Biochemist: The target is a MazF toxin-family protein from Methanosarcinaceae: MVHKGNIVIIPFPFTDNNNTKLRPAIAVSDQMRQDVILCQVTFRKPADNCAVWFSDSDLSEGALRQGSWIRVNKIFTMDSSNILKIIGTVHIKKQKEIQDKLLKLFL

The starting nanobody, numbered sequentially rather than by an antibody scheme, is: QVQLVESGGGLVQAGGSLRLSCAASGSISRFDFMGWYRQAPGKERELVAAIDNDGTIRYYADSVKGRFTISRDNAKNTVYLQMNSLKPEDTAVYYCAAYEGSTFREYWGQGTQVTVSS

Predicted complex (target, then binder):
Amino acid sequence: MVHKGNIVIIPFPFTDNNNTKLRPAIAVSDQMRQDVILCQVTFRKPADNCAVWFSDSDLSEGALRQGSWIRVNKIFTMDSSNILKIIGTVHIKKQKEIQDKLLKLFL
Amino acid sequence: QVQLVESGGGLVQAGGSLRLSCAASGSISRFDFMGWYRQAPGKERELVAAIDNDGTIRYYADSVKGRFTISRDNAKNTVYLQMNSLKPEDTAVYYCAAYEGSTFREYWGQGTQVTVSS
Repeated sequence: MVHKGNIVIIPFPFTDNNNTKLRPAIAVSDQMRQDVILCQVTFRKPADNCAVWFSDSDLSEGALRQGSWIRVNKIFTMDSSNILKIIGTVHIKKQKEIQDKLLKLFL
Repeated sequence: QVQLVESGGGLVQAGGSLRLSCAASGSISRFDFMGWYRQAPGKERELVAAIDNDGTIRYYADSVKGRFTISRDNAKNTVYLQMNSLKPEDTAVYYCAAYEGSTFREYWGQGTQVTVSS
């Protein structure tokens, strides 16, 4: 079962040509029946200022060898059966930071 | 630096079997996942099967369940896709992929053609 703050690996057909690739994402909602709301995770800093940095020190579970960016404006719903693995969890302080940035998109 | 090399593709009649192999140039135990994708002409690349670093099977596409089996041999640094009861709809280029979760890096092979004739 997927919870807020879980870092997941998904098979995602993003908008970049016809390639489906394994991509990291982070859950910004708890699972709702079969559905979960995710935000895209990327290695490179986006230009749009809609991202939250995170690194290994932000994890309560799992490990990372490099930090990355959570893009709160790249939000989508996915059937949880398409999530291949939960590879980590960000701690509650980082979850709150993500939530605050996400909320600002609507204010 | 890791290279993935697929082999075992070819031409086979419907109802037949093929076994694809994906040999890695380094230890595959470091990857959180290894798996197989396929791309048919004019279609998007789709995930076919995925297996964890501990041998847990995480995914089969609905179109291949009961017919395809993914497995791994860490000693040989190889992942396999056993494809049984092949259908013309399984015709595609099959790509091996590996994912290292701690760096979010994805590694791809060059692909191997599978053609299933009716």

How does it sit?

Structural biologist: Structures and binding effects here are all computed, not measured. In CDR3, Phe104 nestles among target residues including Ile7, Val41 and Phe54, while Tyr99 lies against target Ile9 and Leu22. The binder's Asp32 and Asp52 pair with target Lys85, and its Glu100 with target Arg65.

Biochemist: Take glycine in place of Arg58, which grazes target Leu84, and serine in place of Tyr99. Is predicted binding increased, decreased or unchanged?

Structural biologist: Decreased, with no reliable pose. Losing the ring may matter, but the substitutions aren't separated.

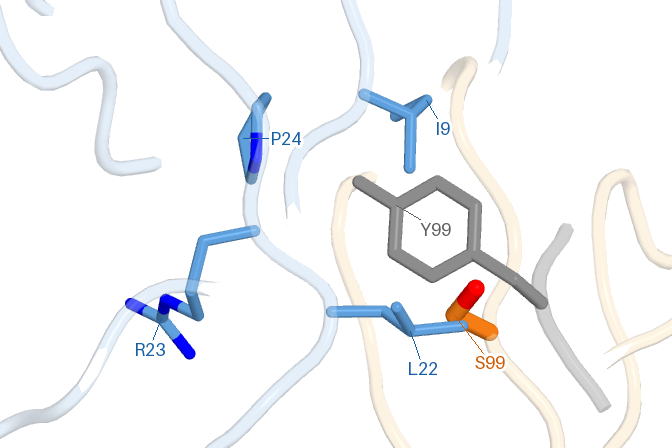
Serine in place of Tyr99 near target Ile9 and Leu22, with the old side chain gray, the new orange and the target blue. In every panel, a dashed line is a polar contact in that particular model; a bond that most other predictions lack is treated as absent in the text.

Biochemist: Consider lysine in place of Asp52, the partner of target Lys85, and valine in place of Tyr99. Do they raise, lower or preserve predicted binding?

Structural biologist: They lower it, and the placement is uncertain. Lysine could repel target Lys85, and valine may be too short. The starting design stays.

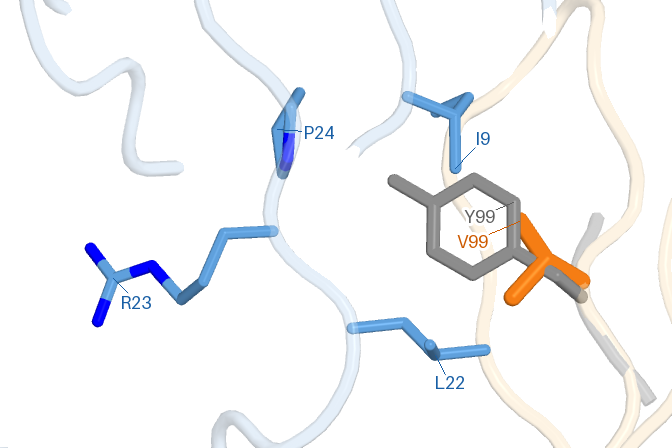
Valine in place of Tyr99 near target Ile9 and Leu22.

Biochemist: Rate lysine in place of Gly101, which brushes target Leu64 and Ile87, with threonine in place of Ser102, backbone-bonded to target Arg65.

Structural biologist: The pair helps in the prediction and carries forward. Thr102 keeps that bond and adds packing and another hydrogen bond to target Arg65. Lys101 reaches target Ile87 but nears the like-charged Lys85, so threonine may be the useful partner.

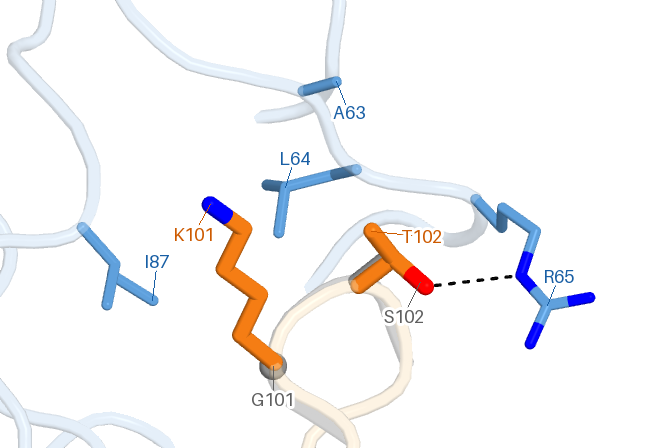
Threonine in place of Ser102 and lysine in place of Gly101, near target Arg65 and Ile87.

Biochemist: Do phenylalanine in place of Tyr99, on target Ile9 and Leu22, and aspartate in place of Glu100, paired with target Arg65, cost any predicted binding?

Structural biologist: No, it gains, and both are kept. Those contacts persist, and the binder's loop also reaches target Gln66. Dropping the hydroxyl may suit the nonpolar patch, or the shorter acid may seat the loop better.

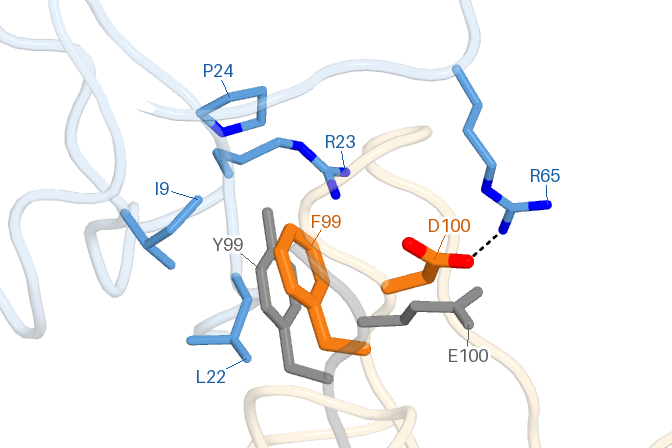
Phenylalanine in place of Tyr99 and aspartate in place of Glu100, near target Ile9, Leu22 and Arg65.

Biochemist: Classify arginine in place of Phe99, on that patch, with leucine in place of Thr102, which hydrogen-bonds to target Arg65 and Gln66.

Structural biologist: Predicted binding is greatly decreased, and no convincing pose emerges. Charge against nonpolar side chains and the loss of threonine's hydroxyl are both plausible causes.

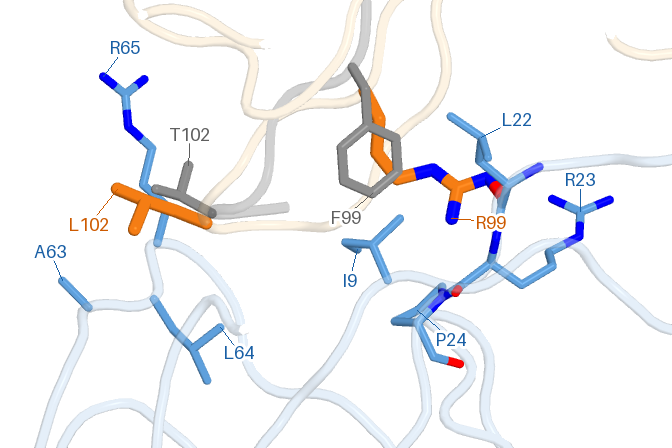
Leucine in place of Thr102 and arginine in place of Phe99, near target Ile9, Leu22 and Arg65.

Biochemist: Consider valine in place of Phe33, which rests on target Ile9, Leu22, Leu84 and Lys85. Which way does predicted binding move?

Structural biologist: It rises, making this the best design so far. Of those four, Val33 touches only Leu22, while binder Glu106 also packs there. The ring may have been crowding the interface.

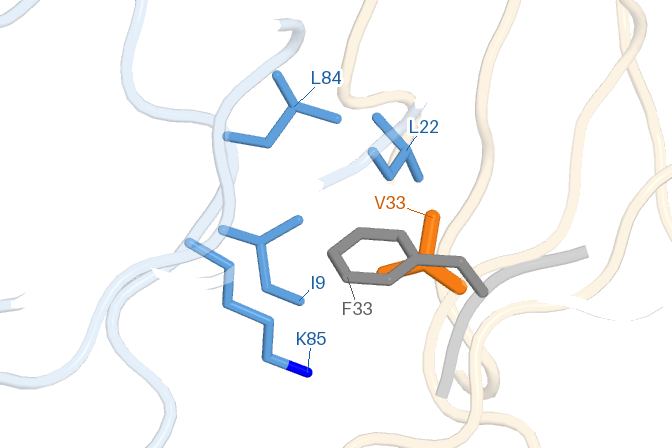
Valine in place of Phe33 near target Ile9, Leu22, Leu84 and Lys85.

Biochemist: Rate proline in place of Asp32, salt-bridged to target Lys85, with threonine in place of Lys101, on target Ile87.

Structural biologist: They are predicted to help, and both stay. Each still packs against its old partner, and Val33 reaches target Ile9 and Leu84. Proline may steady CDR1, and threonine removes a positive charge from a basic neighborhood.

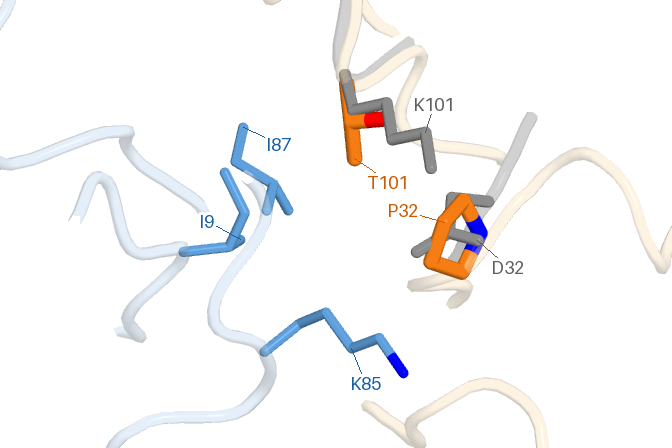
Threonine in place of Lys101 and proline in place of Asp32, near target Lys85 and Ile87.

Biochemist: Does glycine in place of Thr101, which leans on target Ile87, cost anything?

Structural biologist: No, predicted binding gains, so glycine returns. It only skims the target, but Pro32 now packs on target Ile9 and Ile87, and Asp52 bridges to target Lys85. Removing the side chain probably lets CDR1 settle closer.

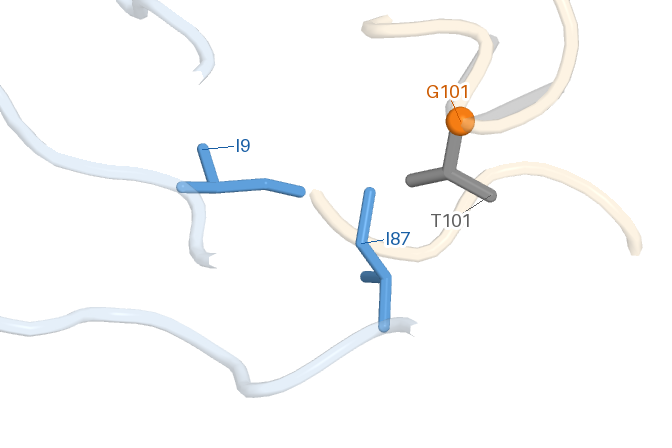
Glycine in place of Thr101 near target Ile9 and Ile87.

Biochemist: Classify asparagine in place of Phe99, which now covers target Ile9, Leu22, Arg23 and Pro24.

Structural biologist: Decreased, in the prediction. Asn99 hardly reaches target Ile9 and Leu22, and Pro32 loses its contact with that isoleucine. This lone substitution suggests the patch needs a large nonpolar side chain, so Phe99 stays.

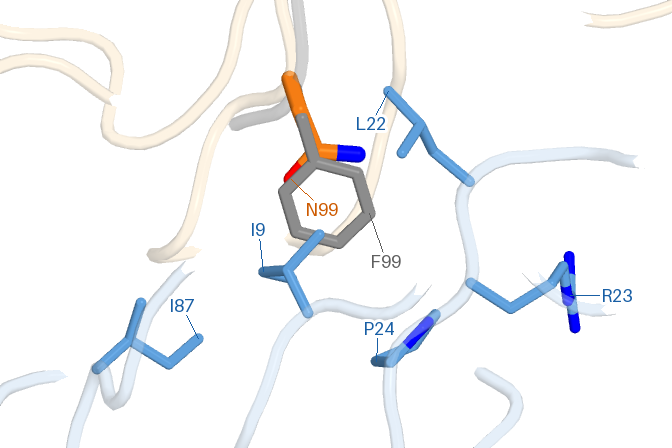
Asparagine in place of Phe99 near target Ile9, Leu22 and Pro24.

Biochemist: Consider leucine in place of Gly101, lightly touching target Ala63, Leu64 and Ile87. What happens to predicted binding?

Structural biologist: It falls sharply. Leucine packs on target Ile87, but Asp100 loses its salt bridge and Thr103 its packing, both with target Arg65. Bulk here seems to displace the loop.

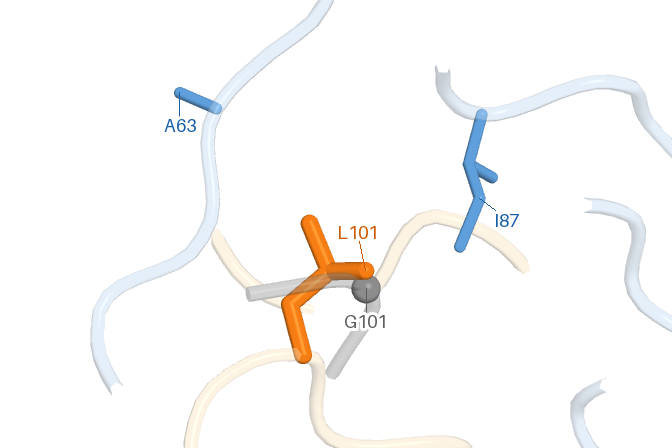
Leucine in place of Gly101 near target Ala63 and Ile87.

Biochemist: Rate proline in place of Tyr59, which lies on target Pro11.

Structural biologist: It hurts predicted binding. Pro59 leaves that contact and merely grazes target Ser81. Proline probably lacks the reach and may distort the binder's strand.

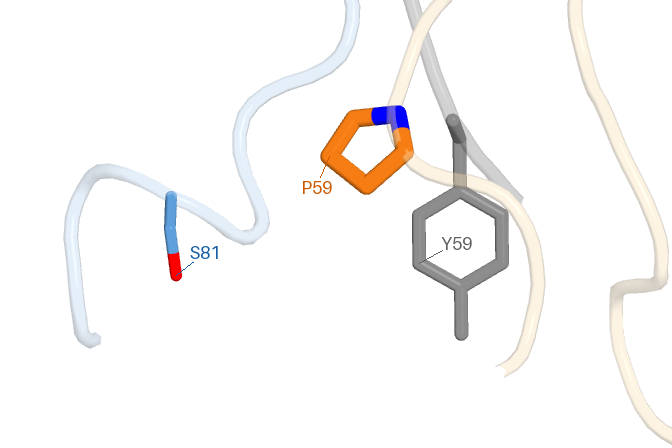
Proline in place of Tyr59 near target Ser81, with the old binder laid onto the new pose.

Biochemist: Is there a cost to tyrosine in place of Arg30, near the like-charged target Arg65, with aspartate in place of Phe99 on the nonpolar patch?

Structural biologist: Yes, a large predicted loss. Tyr30 finds no stable partner, and Asp99 scarcely meets target Ile9 and Leu22. Given the asparagine result, aspartate is the likelier cause.

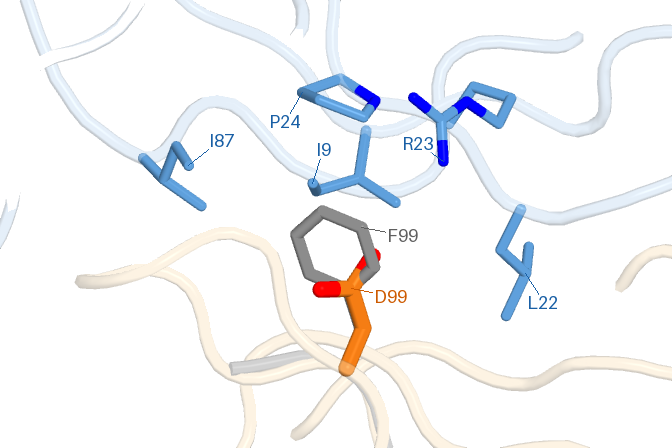
Aspartate in place of Phe99 near target Ile9, Leu22 and Pro24.

Biochemist: Classify aspartate in place of Val33, which contacts target Ile9, Leu22 and Leu84.

Structural biologist: Predicted binding is greatly decreased, with no dependable pose. Aspartate is about valine's size, so the likely problem is burying a charge among hydrocarbons.

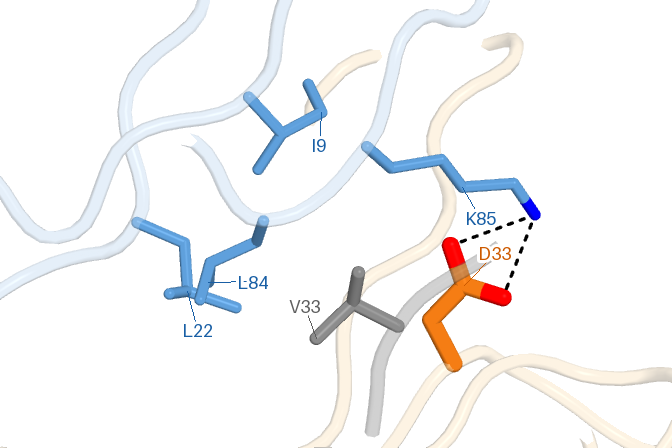
Aspartate in place of Val33 near target Ile9, Leu22 and Leu84.

Biochemist: Consider leucine in place of Asn53, hydrogen-bonded to target Lys85, and histidine in place of Gly101, close to target Ile87. Is predicted binding preserved?

Structural biologist: It is much lower. Leu53 makes no lasting contact, His101 presses on target Ile87, and Val33 slips off target Leu22. Crowding and the lost hydrogen bond could both contribute.

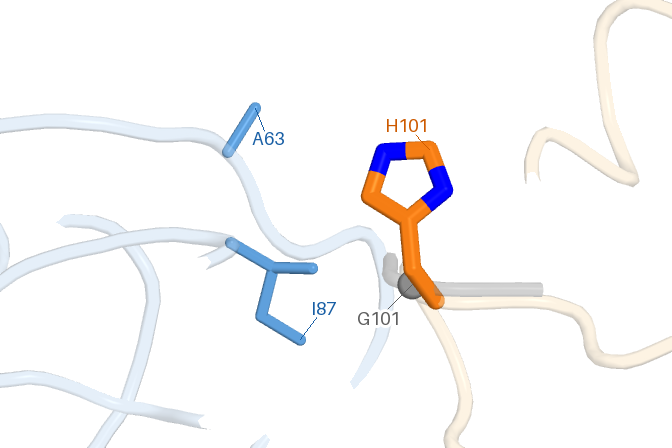
Histidine in place of Gly101 near target Ala63 and Ile87.

Biochemist: Rate lysine in place of Ile57, which has no consistent contact, with alanine in place of Arg58, which packs on target Leu84 and bonds to its backbone.

Structural biologist: They help in the prediction, giving the best design so far. Lys57 hydrogen-bonds to the backbone of target Ser81 and packs on Leu84, which Ala58 only brushes. Lysine seems to take over arginine's role, though neither substitution appears alone.

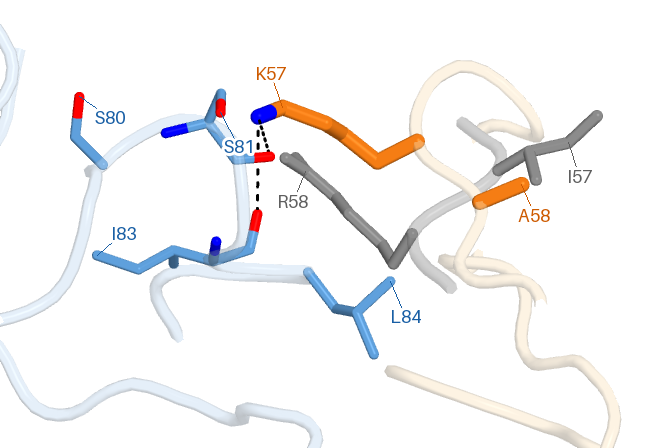
Lysine in place of Ile57 and alanine in place of Arg58 near target Ser81 and Leu84, with the old binder laid onto the new pose.

Biochemist: Do tyrosine in place of Phe99, on target Ile9, Leu22 and Pro24, and glutamate in place of Asp100, paired with target Arg65, cost anything?

Structural biologist: Yes, predicted binding drops. The salt bridge survives, but Tyr99 misses target Pro24. That agrees with the earlier gain from the opposite swap, still without separating the two positions.

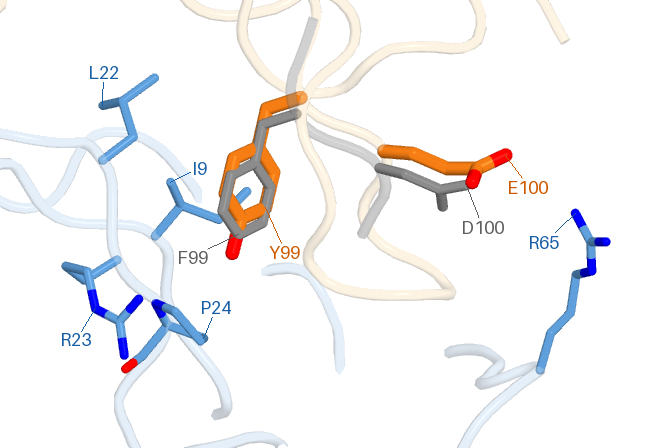
Tyrosine in place of Phe99 and glutamate in place of Asp100, near target Pro24 and Arg65.

Biochemist: Classify glutamate in place of Arg105, which contacts target Phe43 and Gln66, with asparagine in place of Tyr107, which skims target Arg65.

Structural biologist: Predicted binding is essentially unchanged, so neither is kept. Glu105 still hydrogen-bonds to target Gln66, and Asn107 has no steady partner. New contacts from Thr103 to that glutamine may offset the lost packing.

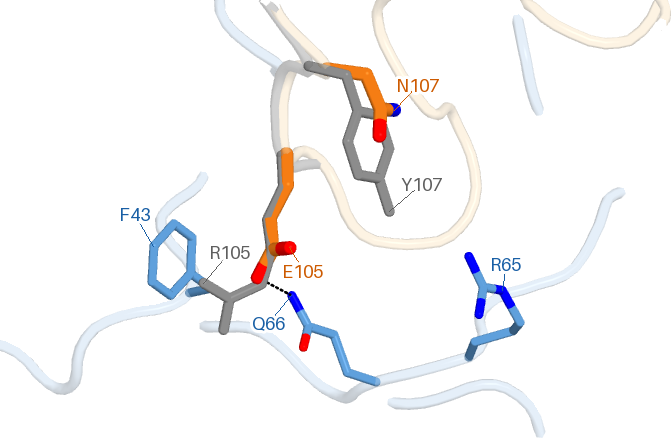
Glutamate in place of Arg105 and asparagine in place of Tyr107, near target Phe43, Arg65 and Gln66.

Biochemist: Which variant is best overall?

Structural biologist: The one carrying Pro32, Val33, Lys57, Ala58, Phe99, Asp100 and Thr102, with a confidently modelled interface and far better predicted binding than the start: QVQLVESGGGLVQAGGSLRLSCAASGSISRFPVMGWYRQAPGKERELVAAIDNDGTKAYYADSVKGRFTISRDNAKNTVYLQMNSLKPEDTAVYYCAAFDGTTFREYWGQGTQVTVSS

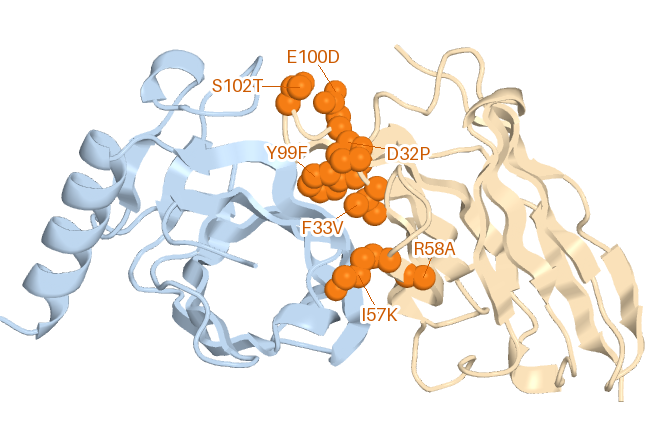
The final complex, with the target pale blue, the binder pale orange and side chains differing from the start as orange spheres.

Biochemist: So what does this target want?

Structural biologist: The predictions favor nonpolar cover for target Ile9 and Leu22: a ring at binder position 99 and compact valine at 33, with Pro32 alongside. Tyr59 covers target Pro11, and Phe104 makes broad contact, though no variant probes it. Around that core, they favor Asp100 and Thr102 against target Arg65, acidic or polar side chains at binder positions 52 to 54 facing target Lys85, and Lys57 reaching target Ser81, although that evidence comes from paired substitutions or contacts alone. In the binder, avoid charge at 33, small or charged residues at 99, proline at 59 and bulk at 101, where glycine fares best.